Biochemist: The target is a bacterial family 2 AP endonuclease: MPKFAANLSMMFNELPFLDRFAAAADAGFNAVEFLFPYDYPADLLAEKLRQHGLQQVLFNTAPGDVGAGEWGLAALPGRQQDARADIDRALSYALALDCPNVHVMAGVVPPGEDAQRYRDTFIDNLRYAADTYAKHGVKVMIEALSPQVKPNYLFSSQHQAAALQAEIDRANVFIQFDFFHAQLVDGNISGLIASLAGRYGHIQIASVPDRHEPDSGELDYGWLFERLDQQGYQGWIGCEYKPRGETRAGLAWVTPYL

The starting binder is a nanobody: QVQLQESGGGLVQPGGSLRLSCAASGFTFDEYAMSWVRQAPGEGREWVSDIFGSGGYPFYADSVKGRFTIARDNVKNTLYLLMDSLKSDDTAVYYCARPKGRTSRESISVIAHWGQGTQVTVSS

Predicted structure:
Amino acid sequence: MPKFAANLSMMFNELPFLDRFAAAADAGFNAVEFLFPYDYPADLLAEKLRQHGLQQVLFNTAPGDVGAGEWGLAALPGRQQDARADIDRALSYALALDCPNVHVMAGVVPPGEDAQRYRDTFIDNLRYAADTYAKHGVKVMIEALSPQVKPNYLFSSQHQAAALQAEIDRANVFIQFDFFHAQLVDGNISGLIASLAGRYGHIQIASVPDRHEPDSGELDYGWLFERLDQQGYQGWIGCEYKPRGETRAGLAWVTPYL
Amino acid sequence: QVQLQESGGGLVQPGGSLRLSCAASGFTFDEYAMSWVRQAPGEGREWVSDIFGSGGYPFYADSVKGRFTIARDNVKNTLYLLMDSLKSDDTAVYYCARPKGRTSRESISVIAHWGQGTQVTVSS
């Protein structure tokens, strides 16, 4: 039986952020994820989770200087101290929220830069993150992003993610397998579910190509959920989509699983 | 009062890059989706890109996908449009815009507040 988490950075977005915890719980979710907690004290977010009986299942390291085009620091040469400070800060939040998974964001490779230097930098910082997090039972997630969403991100395919995971060579590093990005770049989602079994630790879903409720578009999610169950996937599935209208009005697809 | 002020436009050669900025004030910036809209000479306004309040979920018109990047800095209350691989068809006045509601609709029909615009000209 698949387990769903509401992405509070996209779902219930008609409400202020701190009101979305109650809304997700009222809709029947037991778990949530979001991008960045750093604008709020960790104790405040922990209390919201406790008040509404919610488990935090994923969030990201800080994104860097977004105005300069940064989206993650771990891959950026010459930024090791900043990247490791963000990795450490994310761990302190993960412990306060009892969150088992942190996505350590890689970064953008500006045109003309040496992508191999960025890749080597990422592997080095990910080994640091993995070793630091392993002491506390926290998993590191790495996520490929489609160029349609984030041009020049360090890696965009699940095959590149798998190669990076192998080179990092740490038992607590897992792929964040976002089916939306994977369909835009790789395709053959059922083949990847099988070939990468045991290597992904978190899944995210949305309709393709429009990134709405997973009850339409080119992917048959009912069938894919059965494939995940057959593979014995025990992790969470993050609902990371833009509701077509009010969030609650679009939840018929998930209600049987809640 | 809601105020949106764009900057960073100018003249650039085809294939070039530009960064547009929009300083926002008069509302709780991180609670609202934000948009870029453009108007080419003699044309109507065209939606270009939206981004959710969190800063993580961009949406793009097909004409700019892969070339433009929308971003926001919620500490500085600033919206950005990072434009790469510019073409002559990108020549337009670019507007920073905020919808009436909190969320993105990928449409100019829901926009309640507009900046004054900044000119981008792509010409050899």

How does it sit?

Structural biologist: Numbering each chain sequentially, its CDR2 residues Phe52, Tyr57 and Phe59 gather around target Met10. In CDR3, Arg102 rests on target Pro16 and Glu106 forms a salt bridge with target Lys242. CDR1 and the framework also touch the target. Every structure and outcome here is computed, and no binding has been measured.

Biochemist: Each trial is compared with the best design so far, the reference. What does S54F do?

Structural biologist: Ser54 in CDR2 only grazes target Ser9, Leu35 and Phe36. The variant is predicted to bind far more weakly. It has no reliable placement, perhaps because there is no room for a ring.

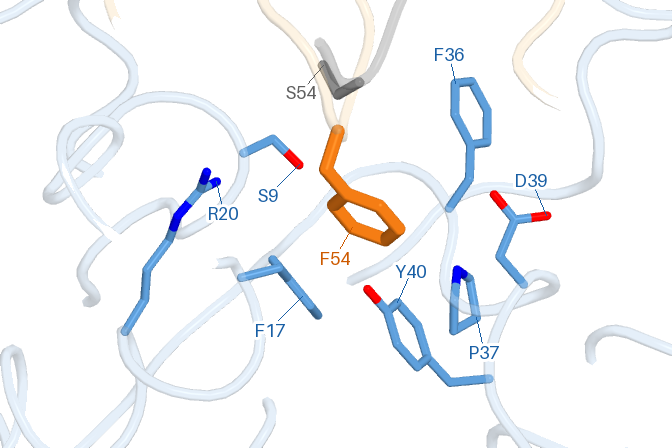
S54F, with the old side chain gray, the new one orange, and target residues including Ser9 and Phe36 blue. In every panel, a dashed line is a polar contact in that particular model; some don't hold up in repeat predictions, and the text doesn't count them.

Biochemist: And R102N, in CDR3?

Structural biologist: Replacing the arginine that lies on target Pro16 weakens predicted binding. Asn102 instead meets target Asn13, with a backbone hydrogen bond, and binder Ser104 gains contact with target Lys242. These apparently cannot make up for arginine's reach.

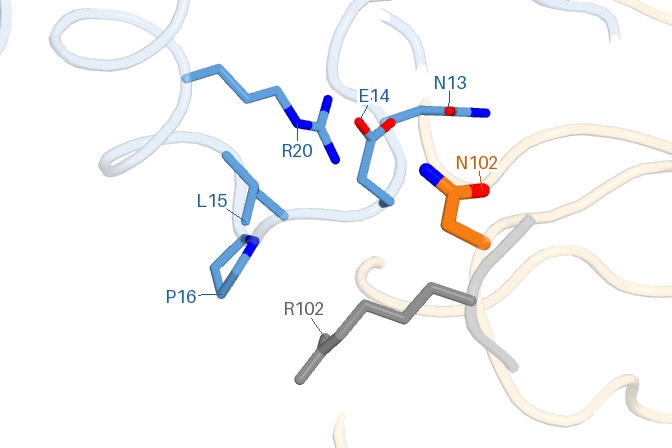
R102N beside target Asn13, Glu14, Leu15 and Pro16.

Biochemist: What about F59L?

Structural biologist: Phe59 lies against target Met10, Arg211 and Lys242. With leucine, the nanobody is predicted to bind much more weakly, and its position becomes uncertain. The broad ring may be needed to span those side chains.

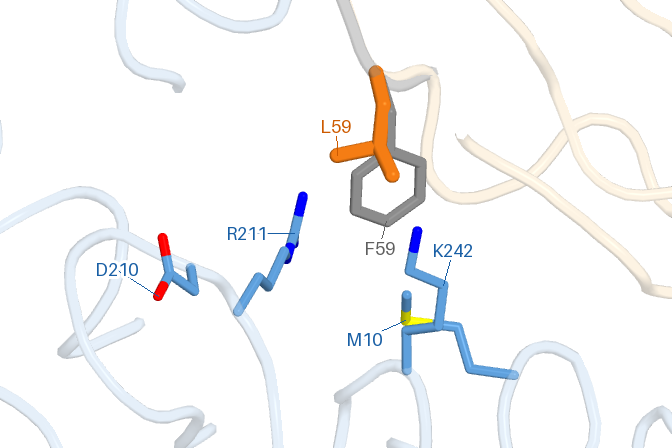
F59L laid onto the reference pose, near target Met10, Arg211 and Lys242.

Biochemist: G56M adds a side chain to CDR2. What follows?

Structural biologist: Gly56 just brushes target Leu35 and Trp71. Predicted binding is far weaker with methionine, and no dependable complex emerges. Crowding or the loss of glycine's backbone freedom could be responsible.

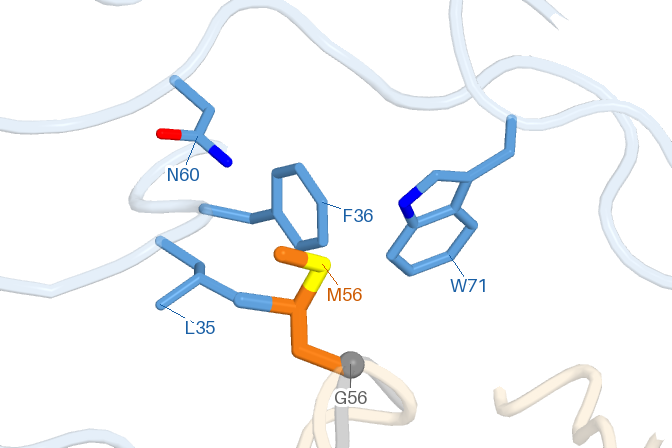
G56M with target Leu35, Phe36, Asn60 and Trp71.

Biochemist: What happens when Y57F removes a hydroxyl?

Structural biologist: Tyr57 hydrogen-bonds to target Asn7 and Glu240 while pressing against Ser9, Met10, Leu35 and Glu240. The variant is predicted to bind more tightly and becomes the reference. Phe57 keeps the packing without the hydrogen bonds, which perhaps do not repay the cost of taking the hydroxyl out of water.

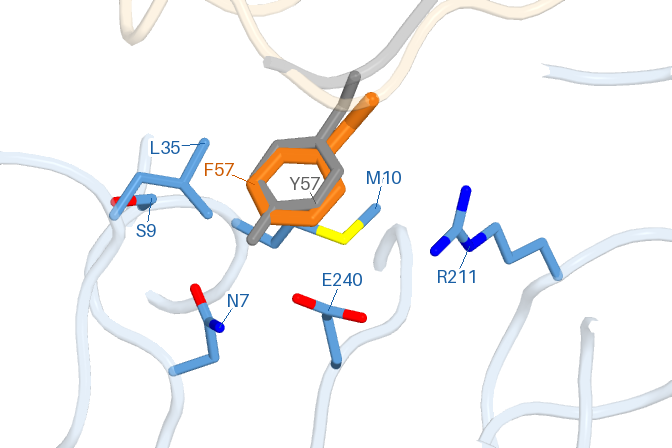
Y57F among target Asn7, Ser9, Met10, Leu35 and Glu240.

Biochemist: And a larger ring there, F57W?

Structural biologist: Phe57 nestles among target Ser9, Met10, Leu35 and Glu240. Tryptophan gives much weaker predicted binding. No trustworthy arrangement appears, suggesting that the double ring fits poorly.

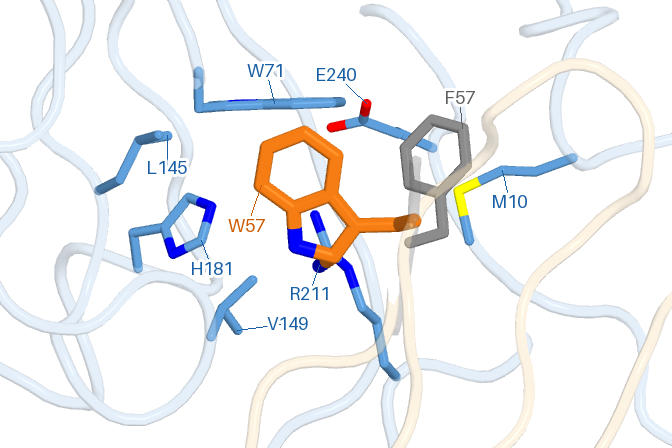
F57W near target Met10, Trp71, Arg211 and Glu240.

Biochemist: How does D30S fare, in CDR1?

Structural biologist: Asp30 sits close to another negative charge, target Asp39. The serine version is predicted to bind more tightly, so D30S joins Y57F in the reference. Ser30 makes no lasting target contact, so the gain probably comes from relieving repulsion.

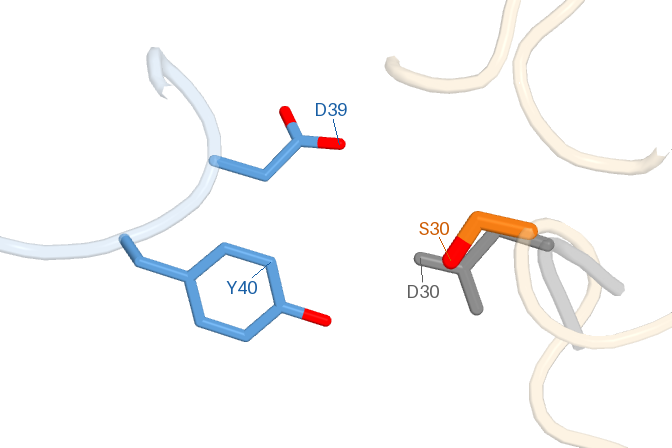
D30S opposite target Asp39 and Tyr40.

Biochemist: What does S54L do on that background?

Structural biologist: Ser54 lightly touches target Ser9, Leu35 and Phe36. This variant is predicted to bind far more weakly and cannot be placed with confidence. Leucine and phenylalanine together suggest that space here is tight.

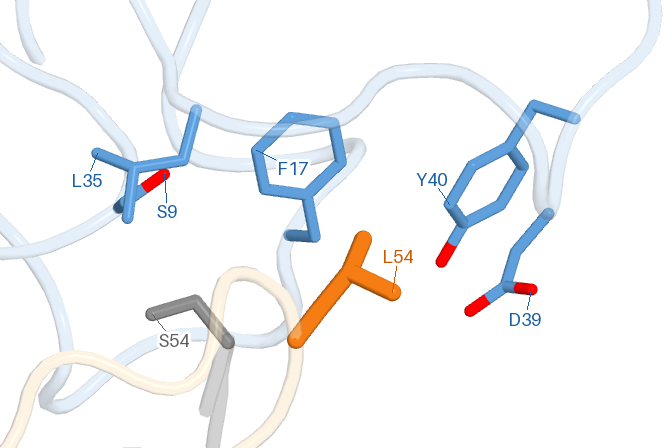
S54L beside target Ser9, Phe17 and Leu35.

Biochemist: And R102I?

Structural biologist: In this reference, Arg102 runs along target Glu14, Leu15 and Pro16 and hydrogen-bonds to the Glu14 backbone. Predicted binding weakens sharply. Ile102 contacts target Lys242 and makes a backbone hydrogen bond to target Asn13. Binder Ser30 gains a hydrogen bond to target Asp39, but binder Glu31 loses its salt bridge with target Arg20, so the cost may extend into CDR1.

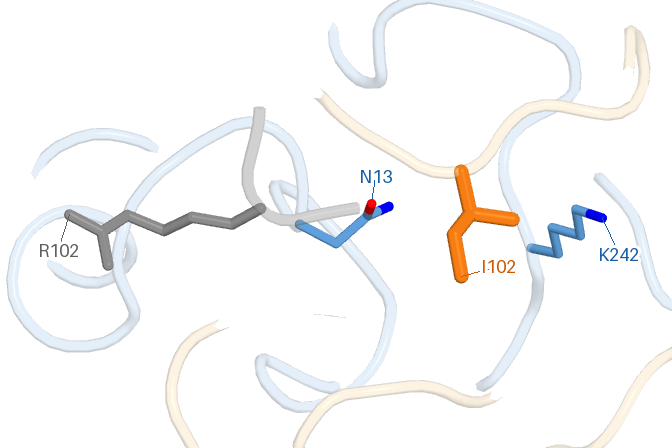
R102I near target Asn13 and Lys242, with the old binder laid onto the new pose.

Biochemist: F52D exchanges a ring for a charge. How does that go?

Structural biologist: Phe52 touches target Met10, Asn13 and Lys242. With aspartate, the design is predicted to bind more tightly, and the mutation is carried forward. Asp52 keeps only the Met10 contact. Binder Phe57 trades target Ser9 for Arg211, and binder Thr103 reaches target Glu14. The gain could reflect that repacking, or an acid suiting the surroundings of target Lys242.

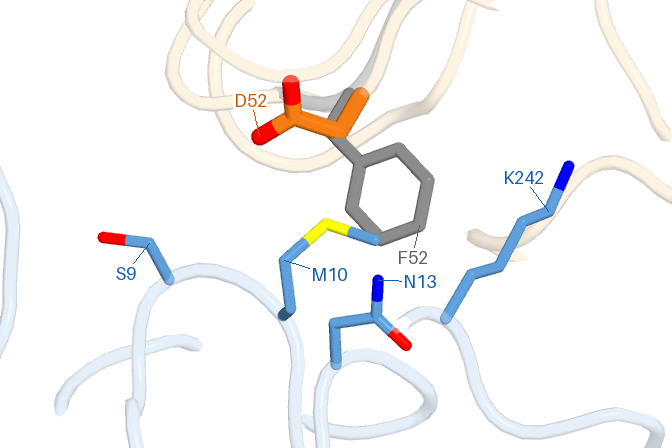
F52D with target Ser9, Met10, Asn13 and Lys242.

Biochemist: What about the corresponding amide, D52N?

Structural biologist: Asp52 rests against target Met10. The amide is predicted to bind far more weakly, although Asn52 keeps that contact and adds a hydrogen bond to the target Ser9 backbone. The contacts do not explain this. Since the two residues are similar in size, charge probably matters.

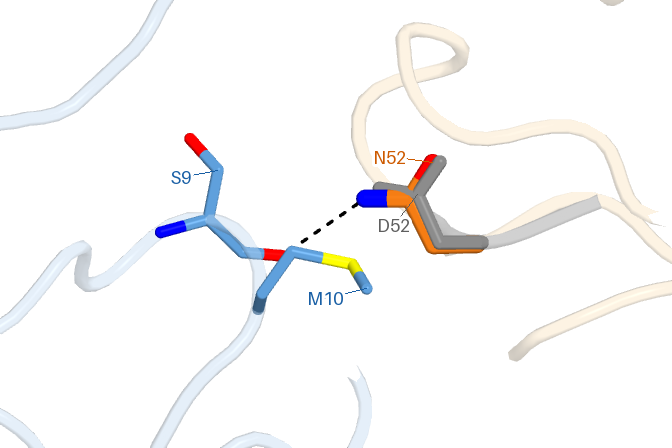
D52N next to target Ser9 and Met10.

Biochemist: What does T103R change in CDR3?

Structural biologist: Thr103 leans on target Asn13 and Glu14. Predicted binding is about the same, so the reference keeps threonine. Arg103 forms a salt bridge with target Glu14, touches Pro243, and hydrogen-bonds to Asn13, Thr247 and the Gly245 backbone. Immobilizing and dehydrating a long side chain may cancel those gains.

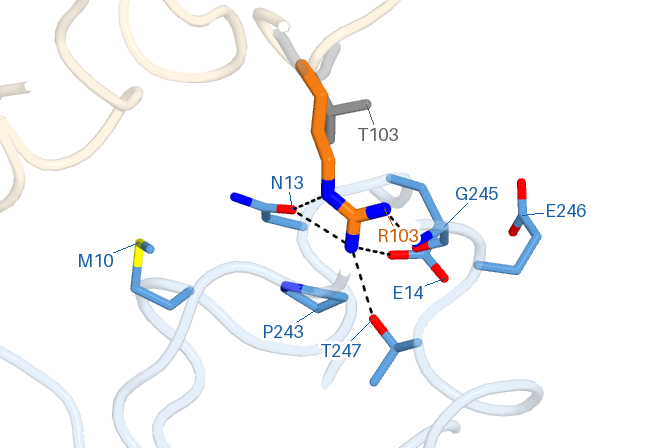
T103R among target Asn13, Glu14, Pro243, Gly245 and Thr247.

Biochemist: How does F57W behave with binder Asp52 present?

Structural biologist: Phe57 now contacts target Met10, Leu35, Arg211 and Glu240. Again the variant is predicted to bind much more weakly. Trp57 keeps those neighbours and adds target Asn7 and Ser9, but binder Asp73 loses target Val66 and binder Thr103 loses target Glu14. Accommodating the larger ring may unsettle the rest of the interface.

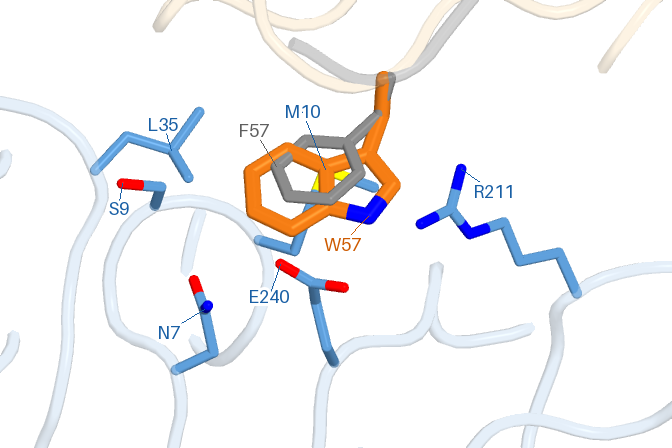
F57W amid target Asn7, Ser9, Met10, Leu35, Arg211 and Glu240.

Biochemist: And an aromatic residue in CDR3, R102W?

Structural biologist: Arg102 covers target Glu14, Leu15 and Pro16. The prediction is for far weaker binding. Trp102 lies against target Met10, Asn13 and Lys242, hydrogen-bonding to the Met10 backbone, and the nanobody shifts. Binder Glu31 loses its salt bridge with target Arg20, and binder Arg19 its hydrogen bond to target Gly67. The new packing seems to come at the expense of other anchors.

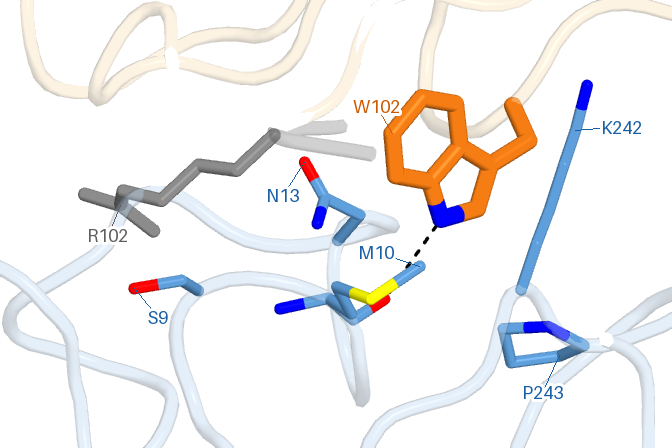
R102W near target Met10, Asn13 and Lys242, with the old binder overlaid on the new pose.

Biochemist: What about R102L?

Structural biologist: It replaces the same arginine along target Glu14 to Pro16, and is predicted to bind far more weakly. Leu102 meets target Asn13 and Lys242 as the binder moves. The salt bridge to target Arg20 goes again, and binder Asp52 and Pro58 lose target Met10 and Val149, respectively. Every replacement tried here abandons target Pro16, which suggests that arginine's length, and perhaps its charge near target Glu14, holds the loop in place.

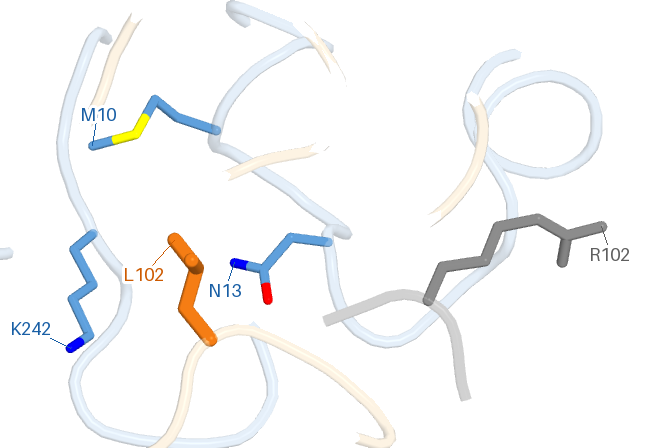
R102L beside target Met10, Asn13 and Lys242, with the old binder laid onto the new pose.

Biochemist: R105D reverses a charge in CDR3. What is the effect?

Structural biologist: Arg105 skims target Lys242, Arg244 and Gly245. Predicted binding is essentially unchanged, and the reference stands. Asp105 only brushes Lys242, so the position is probably too peripheral for its charge to count.

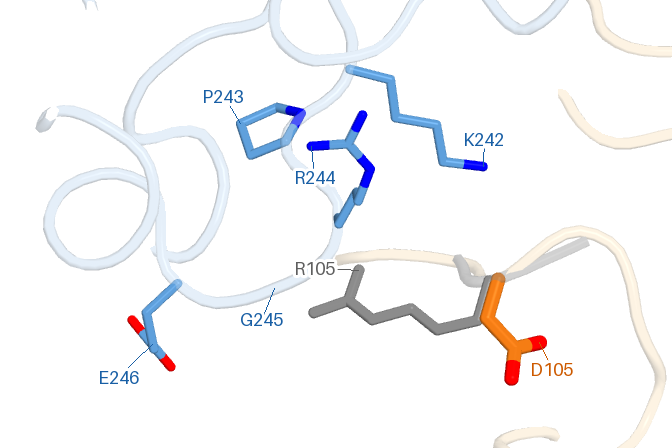
R105D near target Lys242, Arg244 and Gly245.

Biochemist: Which design ranks highest overall?

Structural biologist: D30S/F52D/Y57F, which has a confidently modelled interface and is predicted to bind far more tightly than the start: QVQLQESGGGLVQPGGSLRLSCAASGFTFSEYAMSWVRQAPGEGREWVSDIDGSGGFPFYADSVKGRFTIARDNVKNTLYLLMDSLKSDDTAVYYCARPKGRTSRESISVIAHWGQGTQVTVSS

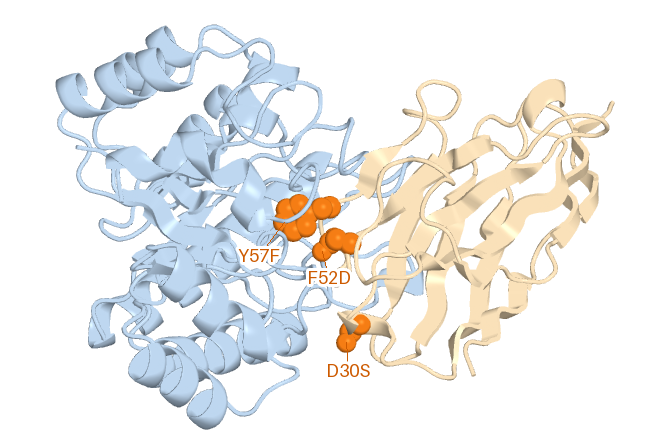
The final complex, with the target pale blue, the binder pale orange and the D30S/F52D/Y57F side chains as orange spheres.

Biochemist: So what does this target want from a binder?

Structural biologist: The predictions favor phenylalanine at binder position 57, against target Met10, Leu35, Arg211 and Glu240, and at 59, against target Arg211 and Lys242. They favor aspartate at 52, beside target Met10, and arginine at 102, along target Glu14 to Pro16. In the best model, binder Asp50 and Glu106 also pair with target Lys242, and binder Glu31 with target Arg20, though no trial mutates those acids.

On the binder, the predictions argue against an acid at 30 facing target Asp39, bulk in place of Ser54 or Gly56, tryptophan at 57, leucine at 59 and asparagine at 52. Positions 103 and 105 tolerate the mutations tried, but extra contacts alone do not ensure tighter predicted binding.